The target is a DUF222 domain-containing protein from Nocardia, and the sequence used here may be just one domain of it. Its binding site is a mostly helical surface, where a stretch of hydrophobic side chains is bordered by charged ones.

Target sequence: MTESEPPRIEQFIVARLAEDEQDAARGRYVVALRTAVLSVLEYEGELTHLFGETPATERSRLEYIPTLRAIAEIWRDHPDYQPNWAGPDPRS

The design is a 69-residue minibinder that lays two helices across this site.

Starting design: SREKLAKVLEETQRTFKSHSKTFQKSLDKAIKKGSEDEMADALFAFAKKIDVLTAEVRAKVEKILEEDN

Co-folded model of the target and the binder:
């Protein structure tokens, strides 16, 4: 049972991919996005499976966040995008 | 056994961070060019590296658990 929270960046990305699947004209790029996101999520899940929920594996989620932030920037103009996901100013 | 597993976890996390940094640079360059093909190339290359890493960590953990039960 999960308590209500602000949407996590993973949930935002998954929702955006579900919306983009309807645009088959983008083809290869959309497949690549889905493939990369699924690989990262499966990796995170496998670490939790193999090592359990420990301080070390929980800290590793923070190391995945920059990867997810880079992907999420593709949709930075989406109304559900949260400004606090932007990393250090990418325009510098 | 716990020390071996901790070392595997740390090595794996370090490798992931390295792959992610390379990916972030490649993706940023592709986005600035506006090249969806280069964006896809970066995404697929990263996915392959992460899939290999996932398989490698599973294999290492399984060997440790088999040996040290």
């Amino acid at each position: 049972m999960t308590e209500s929270e602000p949407p996590r960046i993973e949930q935002f990305i998954v929702a955006r991919l579900a919306e983009d699947e309807q645009d088959a004209a983008r083809g290869r790029y959309v497949v690549a996005l889905r493939t990369a996101v699924l690989s990262v999520l499966e990796y995170e899940g496998e670490l939790t499976h193999l090592f359990g929920e420990t301080p070390a594996t929980e800290r590793s989620r923070l190391e995945y966040i920059p990867t997810l932030r880079a992907i999420a920037e593709i949709w930075r103009d989406h109304p559900d995008y949260q400004p606090n996901w932007a990393g250090p100013d990418p325009r510098s | 056994s716990r020390e071996k597993l901790a070392k595997v976890l740390e090595e794996t996390q370090r490798t992931f961070k390295s792959h992610s940094k390379t990916f972030q640079k490649s993706l940023d360059k592709a986005i600035k060019k506006g090249s969806e093909d280069e964006m896809a190339d970066a995404l697929f290359a990263f996915a392959k590296k992460i899939d290999v890493l996932t398989a490698e960590v599973r294999a290492k953990v399984e060997k440790i658990l088999e040996e040290d039960n």

Binder helix 1 runs from target F51 past Y43 to T67 and A70. Helix 2 begins beside target R28 and Y29 and runs back toward F51. All structures and binding effects described here are predicted by computation, and none is measured in a laboratory. Each trial mutates the best design so far, called the parent, and is compared with it.

## Trial 1: Q13L

Binder Q13, on helix 1, hydrogen-bonds to the backbone of target A56 and rests against S60. With leucine here, the design ranks about the same, so the parent stays. L13 keeps the contact with target S60, and binder F16 gains one with target E63. The lost hydrogen bond seems either to matter little or to be offset by packing.

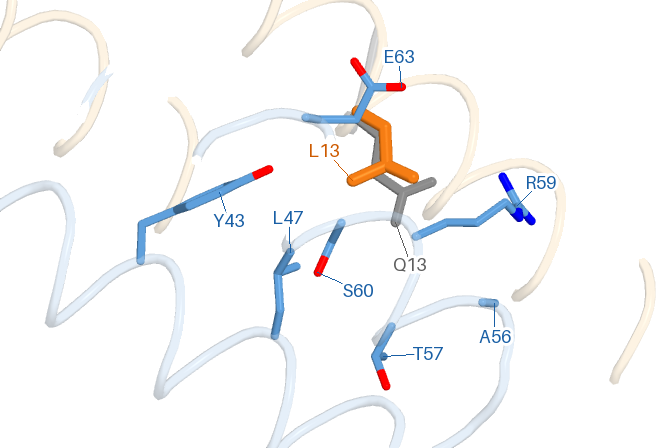
Q13L, with the old side chain in gray, the new one in orange, and target residues including A56 and S60 in blue. Throughout, dashed lines are the polar contacts of just the one model drawn; only those that persist from model to model count as bonds in the text.

## Trial 2: L9M, F16Y, F23I, A40D

Binder L9 touches target L47, F51, A56 and T57. Binder F16 lies against target Y43 and Y64, F23 against target T67 and I71, and A40 against target R28.

The combination ranks worse. M9 keeps its partners, Y16 adds a hydrogen bond to target T67, and D40 forms a salt bridge with target R28. However, I23 loses target I71, and binder D37 loses its backbone hydrogen bond to target R28. These losses may outweigh the gains, though no mutation is isolated.

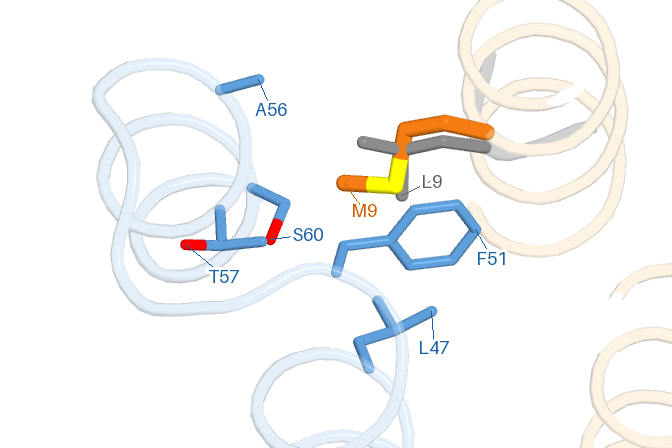
L9M beside target L47, F51, A56 and T57.

## Trial 3: D28R, R58K

Binder D28, on helix 1, has no steady partner, while R58, on helix 2, forms a salt bridge with target E46. Predicted affinity rises, and this design becomes the parent. The new binder R28 pairs with target E73, and binder L27 and M39 gain contacts with target I71 and I74, respectively. K58 touches target E46 without a salt bridge. Reversing the charge near an acidic residue plausibly helps, but the mutations are tested only together.

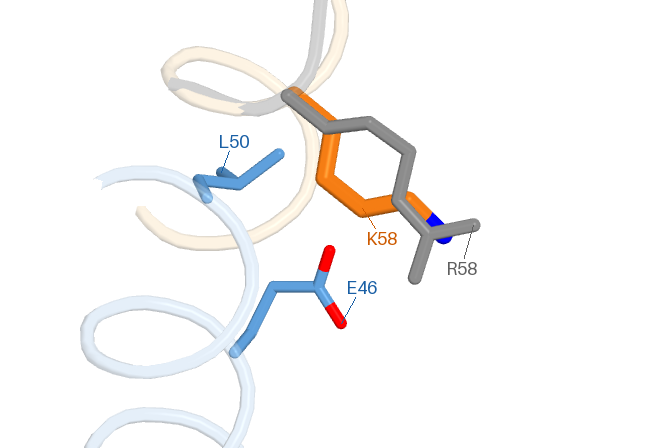
R58K with target E46 and L50.

## Trial 4: D37E, A47M

On helix 2, D37 holds target R28 through a salt bridge and a backbone hydrogen bond, and A47 sits on target T35 and A36. The pair is predicted to be tolerated, with no clear gain, and is not kept. E37 only grazes target R28, M47 keeps alanine's partners, and binder F44 loses target T35. The contacts do not explain why these losses cost so little.

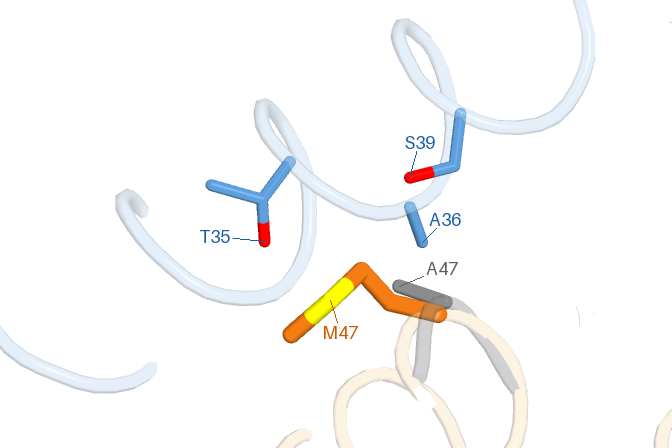
A47M next to target T35, A36 and S39.

## Trial 5: L43I, F46N

Binder L43 nestles among target Y29, A32, L33 and A36, and binder F46 spans target V40 and T67. This variant comes out behind in the prediction. I43 retains only target A32 and L33, while N46 scarcely reaches target T67. Branching closer to the backbone at one position and a small polar group at the other probably both thin the hydrophobic packing.

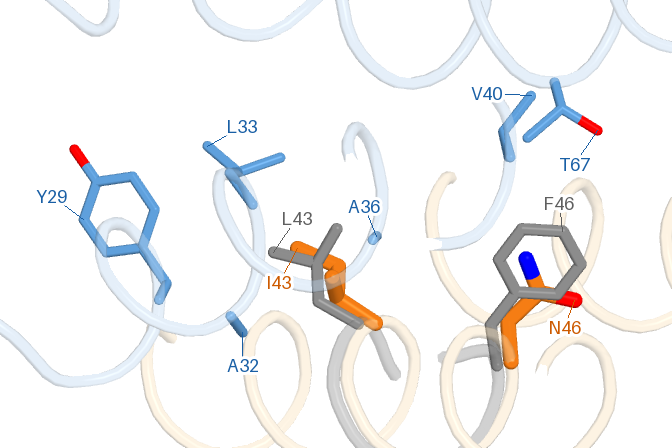
L43I and F46N with target Y29, A32, L33, A36, V40 and T67.

## Trial 6: F23N, R28P, F44K, I50L

On helix 1, F23 covers target T67 and I71, and R28 pairs with target E73. On helix 2, F44 lies across target R28, V31, A32 and T35, and I50 meets target S39 and Y43.

The design ranks far lower. N23 and K44 give up most of the aromatic rings' packing, P28 loses the salt bridge, and L50 trades target Y43 for V40. Proline may also distort helix 1, so several causes probably add up.

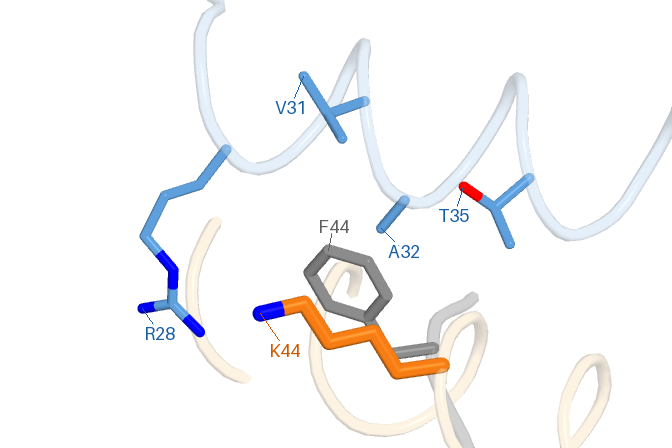
F44K beside target R28, V31, A32 and T35.

## Trial 7: K17Y, S20Y, E36Y, F44Y

Binder K17 brushes target E63, and S20 hydrogen-bonds to target T67. Binder E36 pairs with target R26 and touches Y29, while F44 covers the patch around target V31.

With tyrosine at all four positions, predicted affinity falls. Y17 remains peripheral and Y20 keeps the hydrogen bond, but Y36 loses the salt bridge and Y44 loses target V31. Helix 1 also gives up contacts with target A70 and I71, perhaps because the bulky Y20 shifts it.

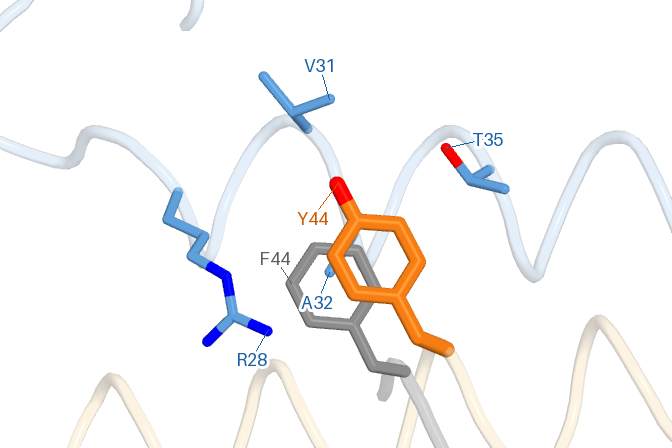
F44Y with target R28, V31, A32 and T35.

## Trial 8: L5E, L9I, R28K, D37N

Binder L5 lightly touches target F51, and L9 sits among target L47, F51, A56 and T57. Binder R28 and D37 form salt bridges with target E73 and R28, respectively.

The ranking is essentially unchanged, and the parent is retained. E5 rests on target F51, I9 keeps only target F51 and A56, and K28 leaves target E73. N37 still hydrogen-bonds to target R28. Why losing both salt bridges has so little effect is unclear from the contacts.

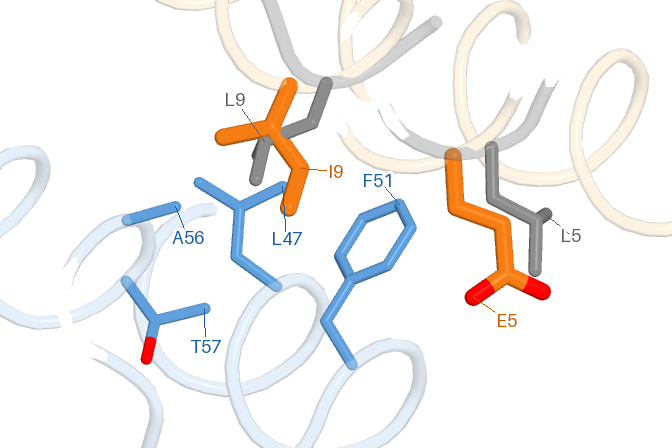
L9I and L5E near target L47, F51, A56 and T57.

## Trial 9: R28Y, F46T

Binder R28 pairs with target E73, and F46 contacts target V40 and T67. Together the mutations are predicted to be damaging. Y28 lies against target A70 and E73 without a charge pair, and T46 has no steady contact. Since trial 8 tolerates losing this salt bridge, and trial 5 also removes F46, the missing phenylalanine is the likelier cause.

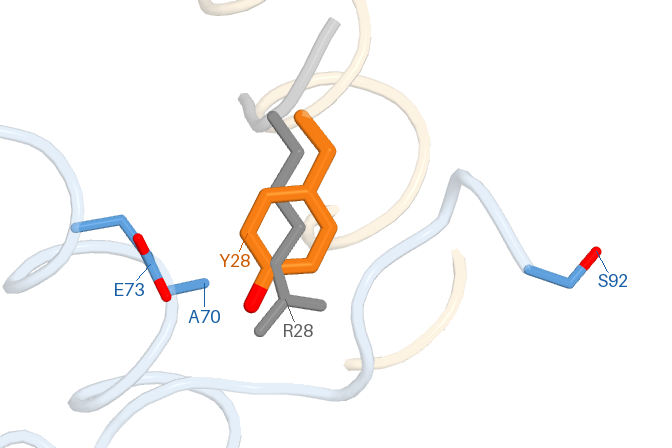
R28Y beside target A70 and E73.

## Trial 10: Q24L, T54I

Binder Q24 rests on target P66 and A70, and T54 on target E46. The more hydrophobic version ranks lower. L24 loses target A70, while I54 spreads across target E42, Y43 and E46. A nonpolar side chain may keep water from those glutamates without offering them a partner, so extra contact need not help.

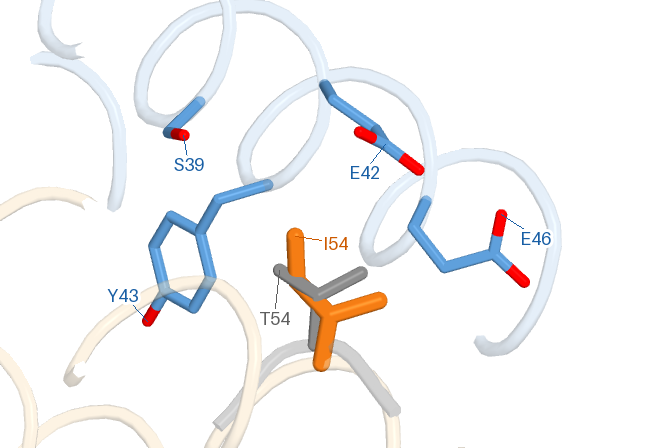
T54I among target S39, E42, Y43 and E46.

## Trial 11: E36D

Near the start of helix 2, E36 forms a salt bridge with target R26 and leans on target Y29. Aspartate comes out ahead in the prediction and is carried forward. D36 keeps both interactions, while binder M39 loses target I74. A shorter acid may sacrifice less flexibility to make the same bridge, although the contacts alone do not explain the gain.

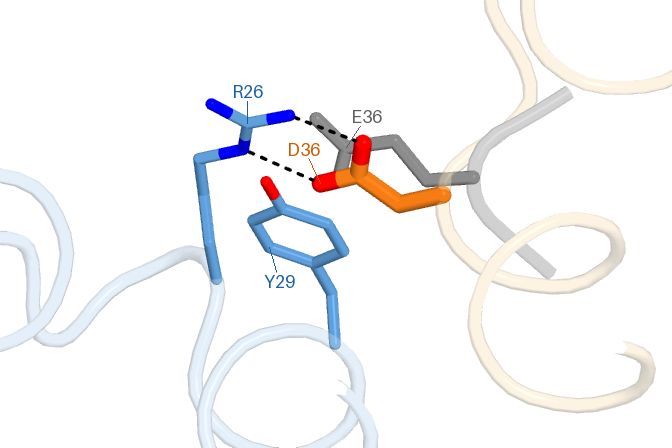
E36D with target R26 and Y29.

## Trial 12: Q24I, D41S

Binder Q24 touches target P66 and A70, while D41 forms a salt bridge with target R28. The result ranks worse than the parent. I24 adds target T67, but S41 hardly reaches target R28, and the binder's own R28 loses packing against target A70 and E73. Either the missing acid or a disturbance along helix 1 could be responsible.

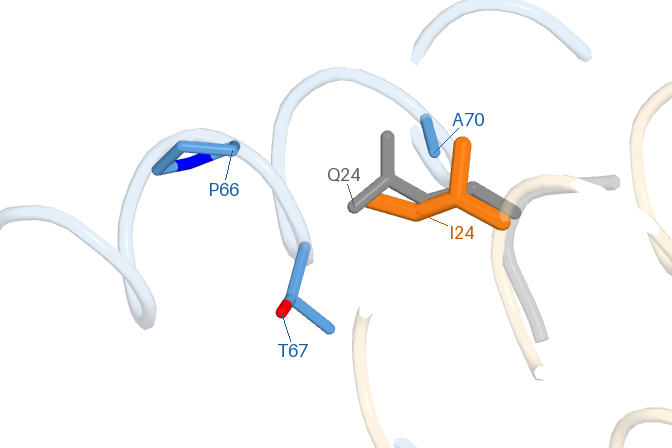
Q24I next to target P66, T67 and A70.

## Trial 13: L5K, F16Y, A55G, K58R

Binder L5 touches target F51, and F16 lies against target Y43 and Y64. On helix 2, A55 has no steady contact and K58 rests on target E46.

This design ranks higher, and all four mutations pass into the parent. K5 hydrogen-bonds to the backbone of target L50, Y16 adds a hydrogen bond to target T67 and contact with E63, and R58 restores the bridge to target E46. Binder Q13 also engages target Y43 and L47, while G55 makes no steady contact. Adding polar interactions while preserving packing probably explains the shared gain.

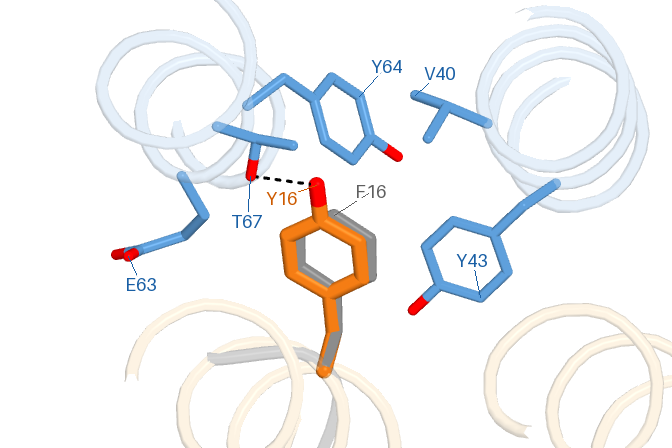
F16Y among target Y43, E63, Y64 and T67.

## Trial 14: I31K, A40D, L53M, R58L

Binder I31 contacts target E73 and I74. On helix 2, A40 meets target R28, L53 meets target Y43, and R58 pairs with target E46.

Predicted affinity falls sharply. K31 gains a salt bridge to target E73 but loses I74, and D40 shifts from target R28 to Y29. M53 stays on target Y43, while L58 exchanges its bridge for contact with target L50. The losses probably combine, and A40D is a suspect because it also appears in trial 2.

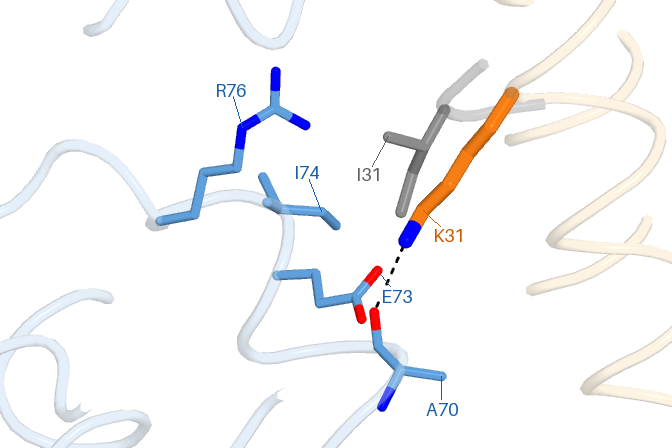
I31K near target A70, E73, I74 and R76.

## Trial 15: I31L, L43Y, D51Y, T54E

Binder I31 touches target E73 and I74, and L43 fills the patch around target A32. Binder D51 hydrogen-bonds to target S39 close to the acidic E42, and T54 touches target E46.

The variant ranks lower. Y43 keeps leucine's packing and adds a hydrogen bond to target Y29, but L31 and Y51 largely disengage. E54 places a negative charge beside target E42 and E46, where repulsion plausibly adds to the cost.

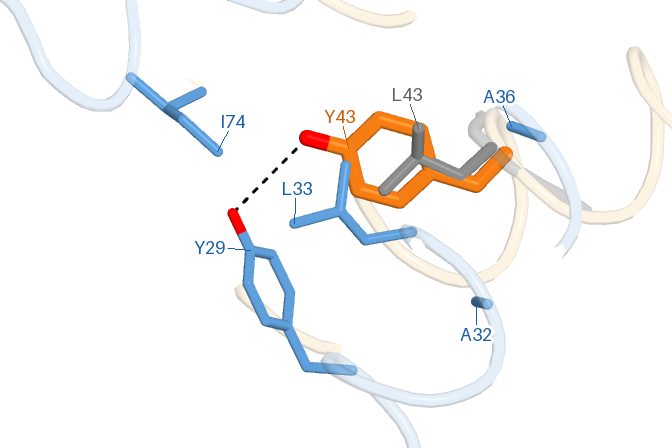
L43Y with target Y29, A32, L33 and A36.

## Trial 16: L9M, Y16L

Binder L9 contacts target L47, F51 and A56. Binder Y16 lies against target Y43, E63 and Y64 and hydrogen-bonds to T67. The pair comes out behind in the prediction. M9 loses target L47, L16 keeps its neighbors but cannot make the hydrogen bond, and binder Q13 releases target Y43 and L47. This suggests that tyrosine supports a local network, although L9M may contribute too.

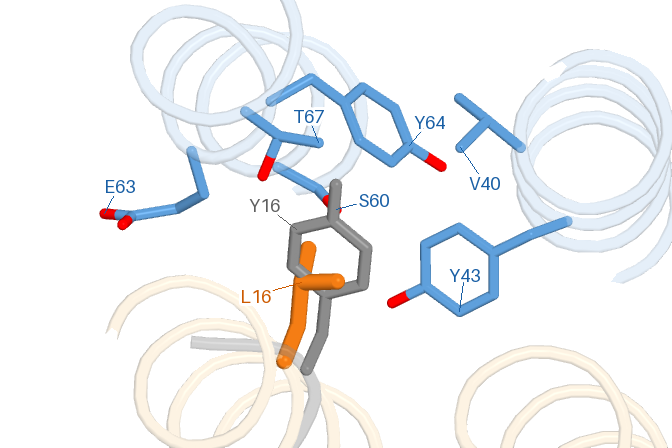
Y16L beside target Y43, E63, Y64 and T67.

## Trial 17: A40E

Binder A40 sits against target R28. Glutamate here is predicted to be damaging, so the parent stands. E40 touches target Y29 instead, binder D36 loses its bridge to target R26, and binder D37 loses its backbone hydrogen bond to target R28. As both A40D trials also suggest, a larger acid seems to disrupt this already acidic stretch of the binder, despite the target arginines nearby.

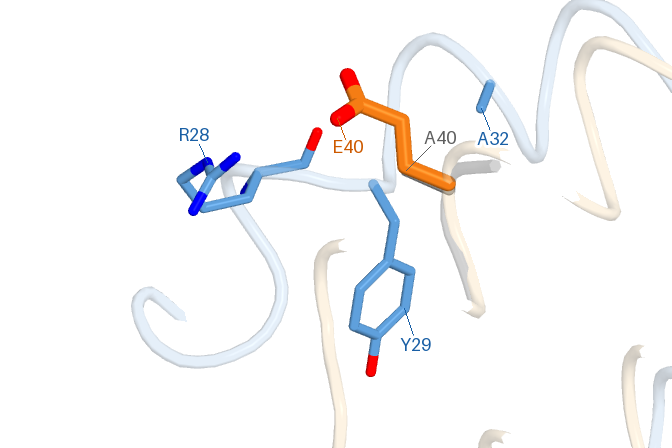
A40E next to target R28, Y29 and A32.

## The final design and what the target favors

The best design is the one from trial 13, which ranks far better than the start and has a confidently predicted interface. It carries L5K, F16Y, D28R, E36D and A55G, with position 58 back at its original arginine.

Final design: SREKKAKVLEETQRTYKSHSKTFQKSLRKAIKKGSDDEMADALFAFAKKIDVLTGEVRAKVEKILEEDN

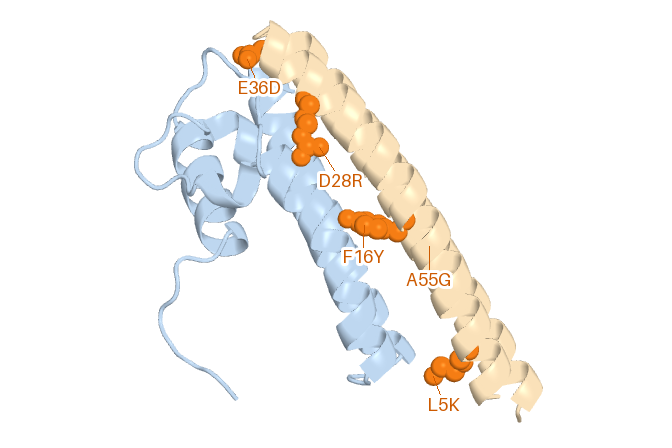
The final complex, with the target in pale blue, the binder in pale orange, and side chains that differ from the start as orange spheres.

The predictions favor a hydrophobic center built from binder F23, L43, F44 and F46, with L9, I50, V57 and V61 continuing the packing toward target F51. Every trial that replaces one of those central residues ranks lower, although each also changes something else. At binder position 16 they favor tyrosine, which both packs and hydrogen-bonds to target T67.

Around this center, the favored binder has aspartate at 36 facing target R26, the only gain traced to a single mutation. It also has acids at 37 and 41 facing target R28, and arginines at 28 and 58 facing target E73 and E46. Not every bridge appears essential: changes at binder 28 and 37 can be tolerated, as can those tried at 5, 13 and 47.

The predictions argue against small or polar replacements for the central phenylalanines, and against an acid in place of binder A40. With less certainty, they also disfavor aliphatic residues at binder 24 and isoleucine or glutamate at 54. A new polar contact looks most useful when it leaves the surrounding packing and charge pairs intact.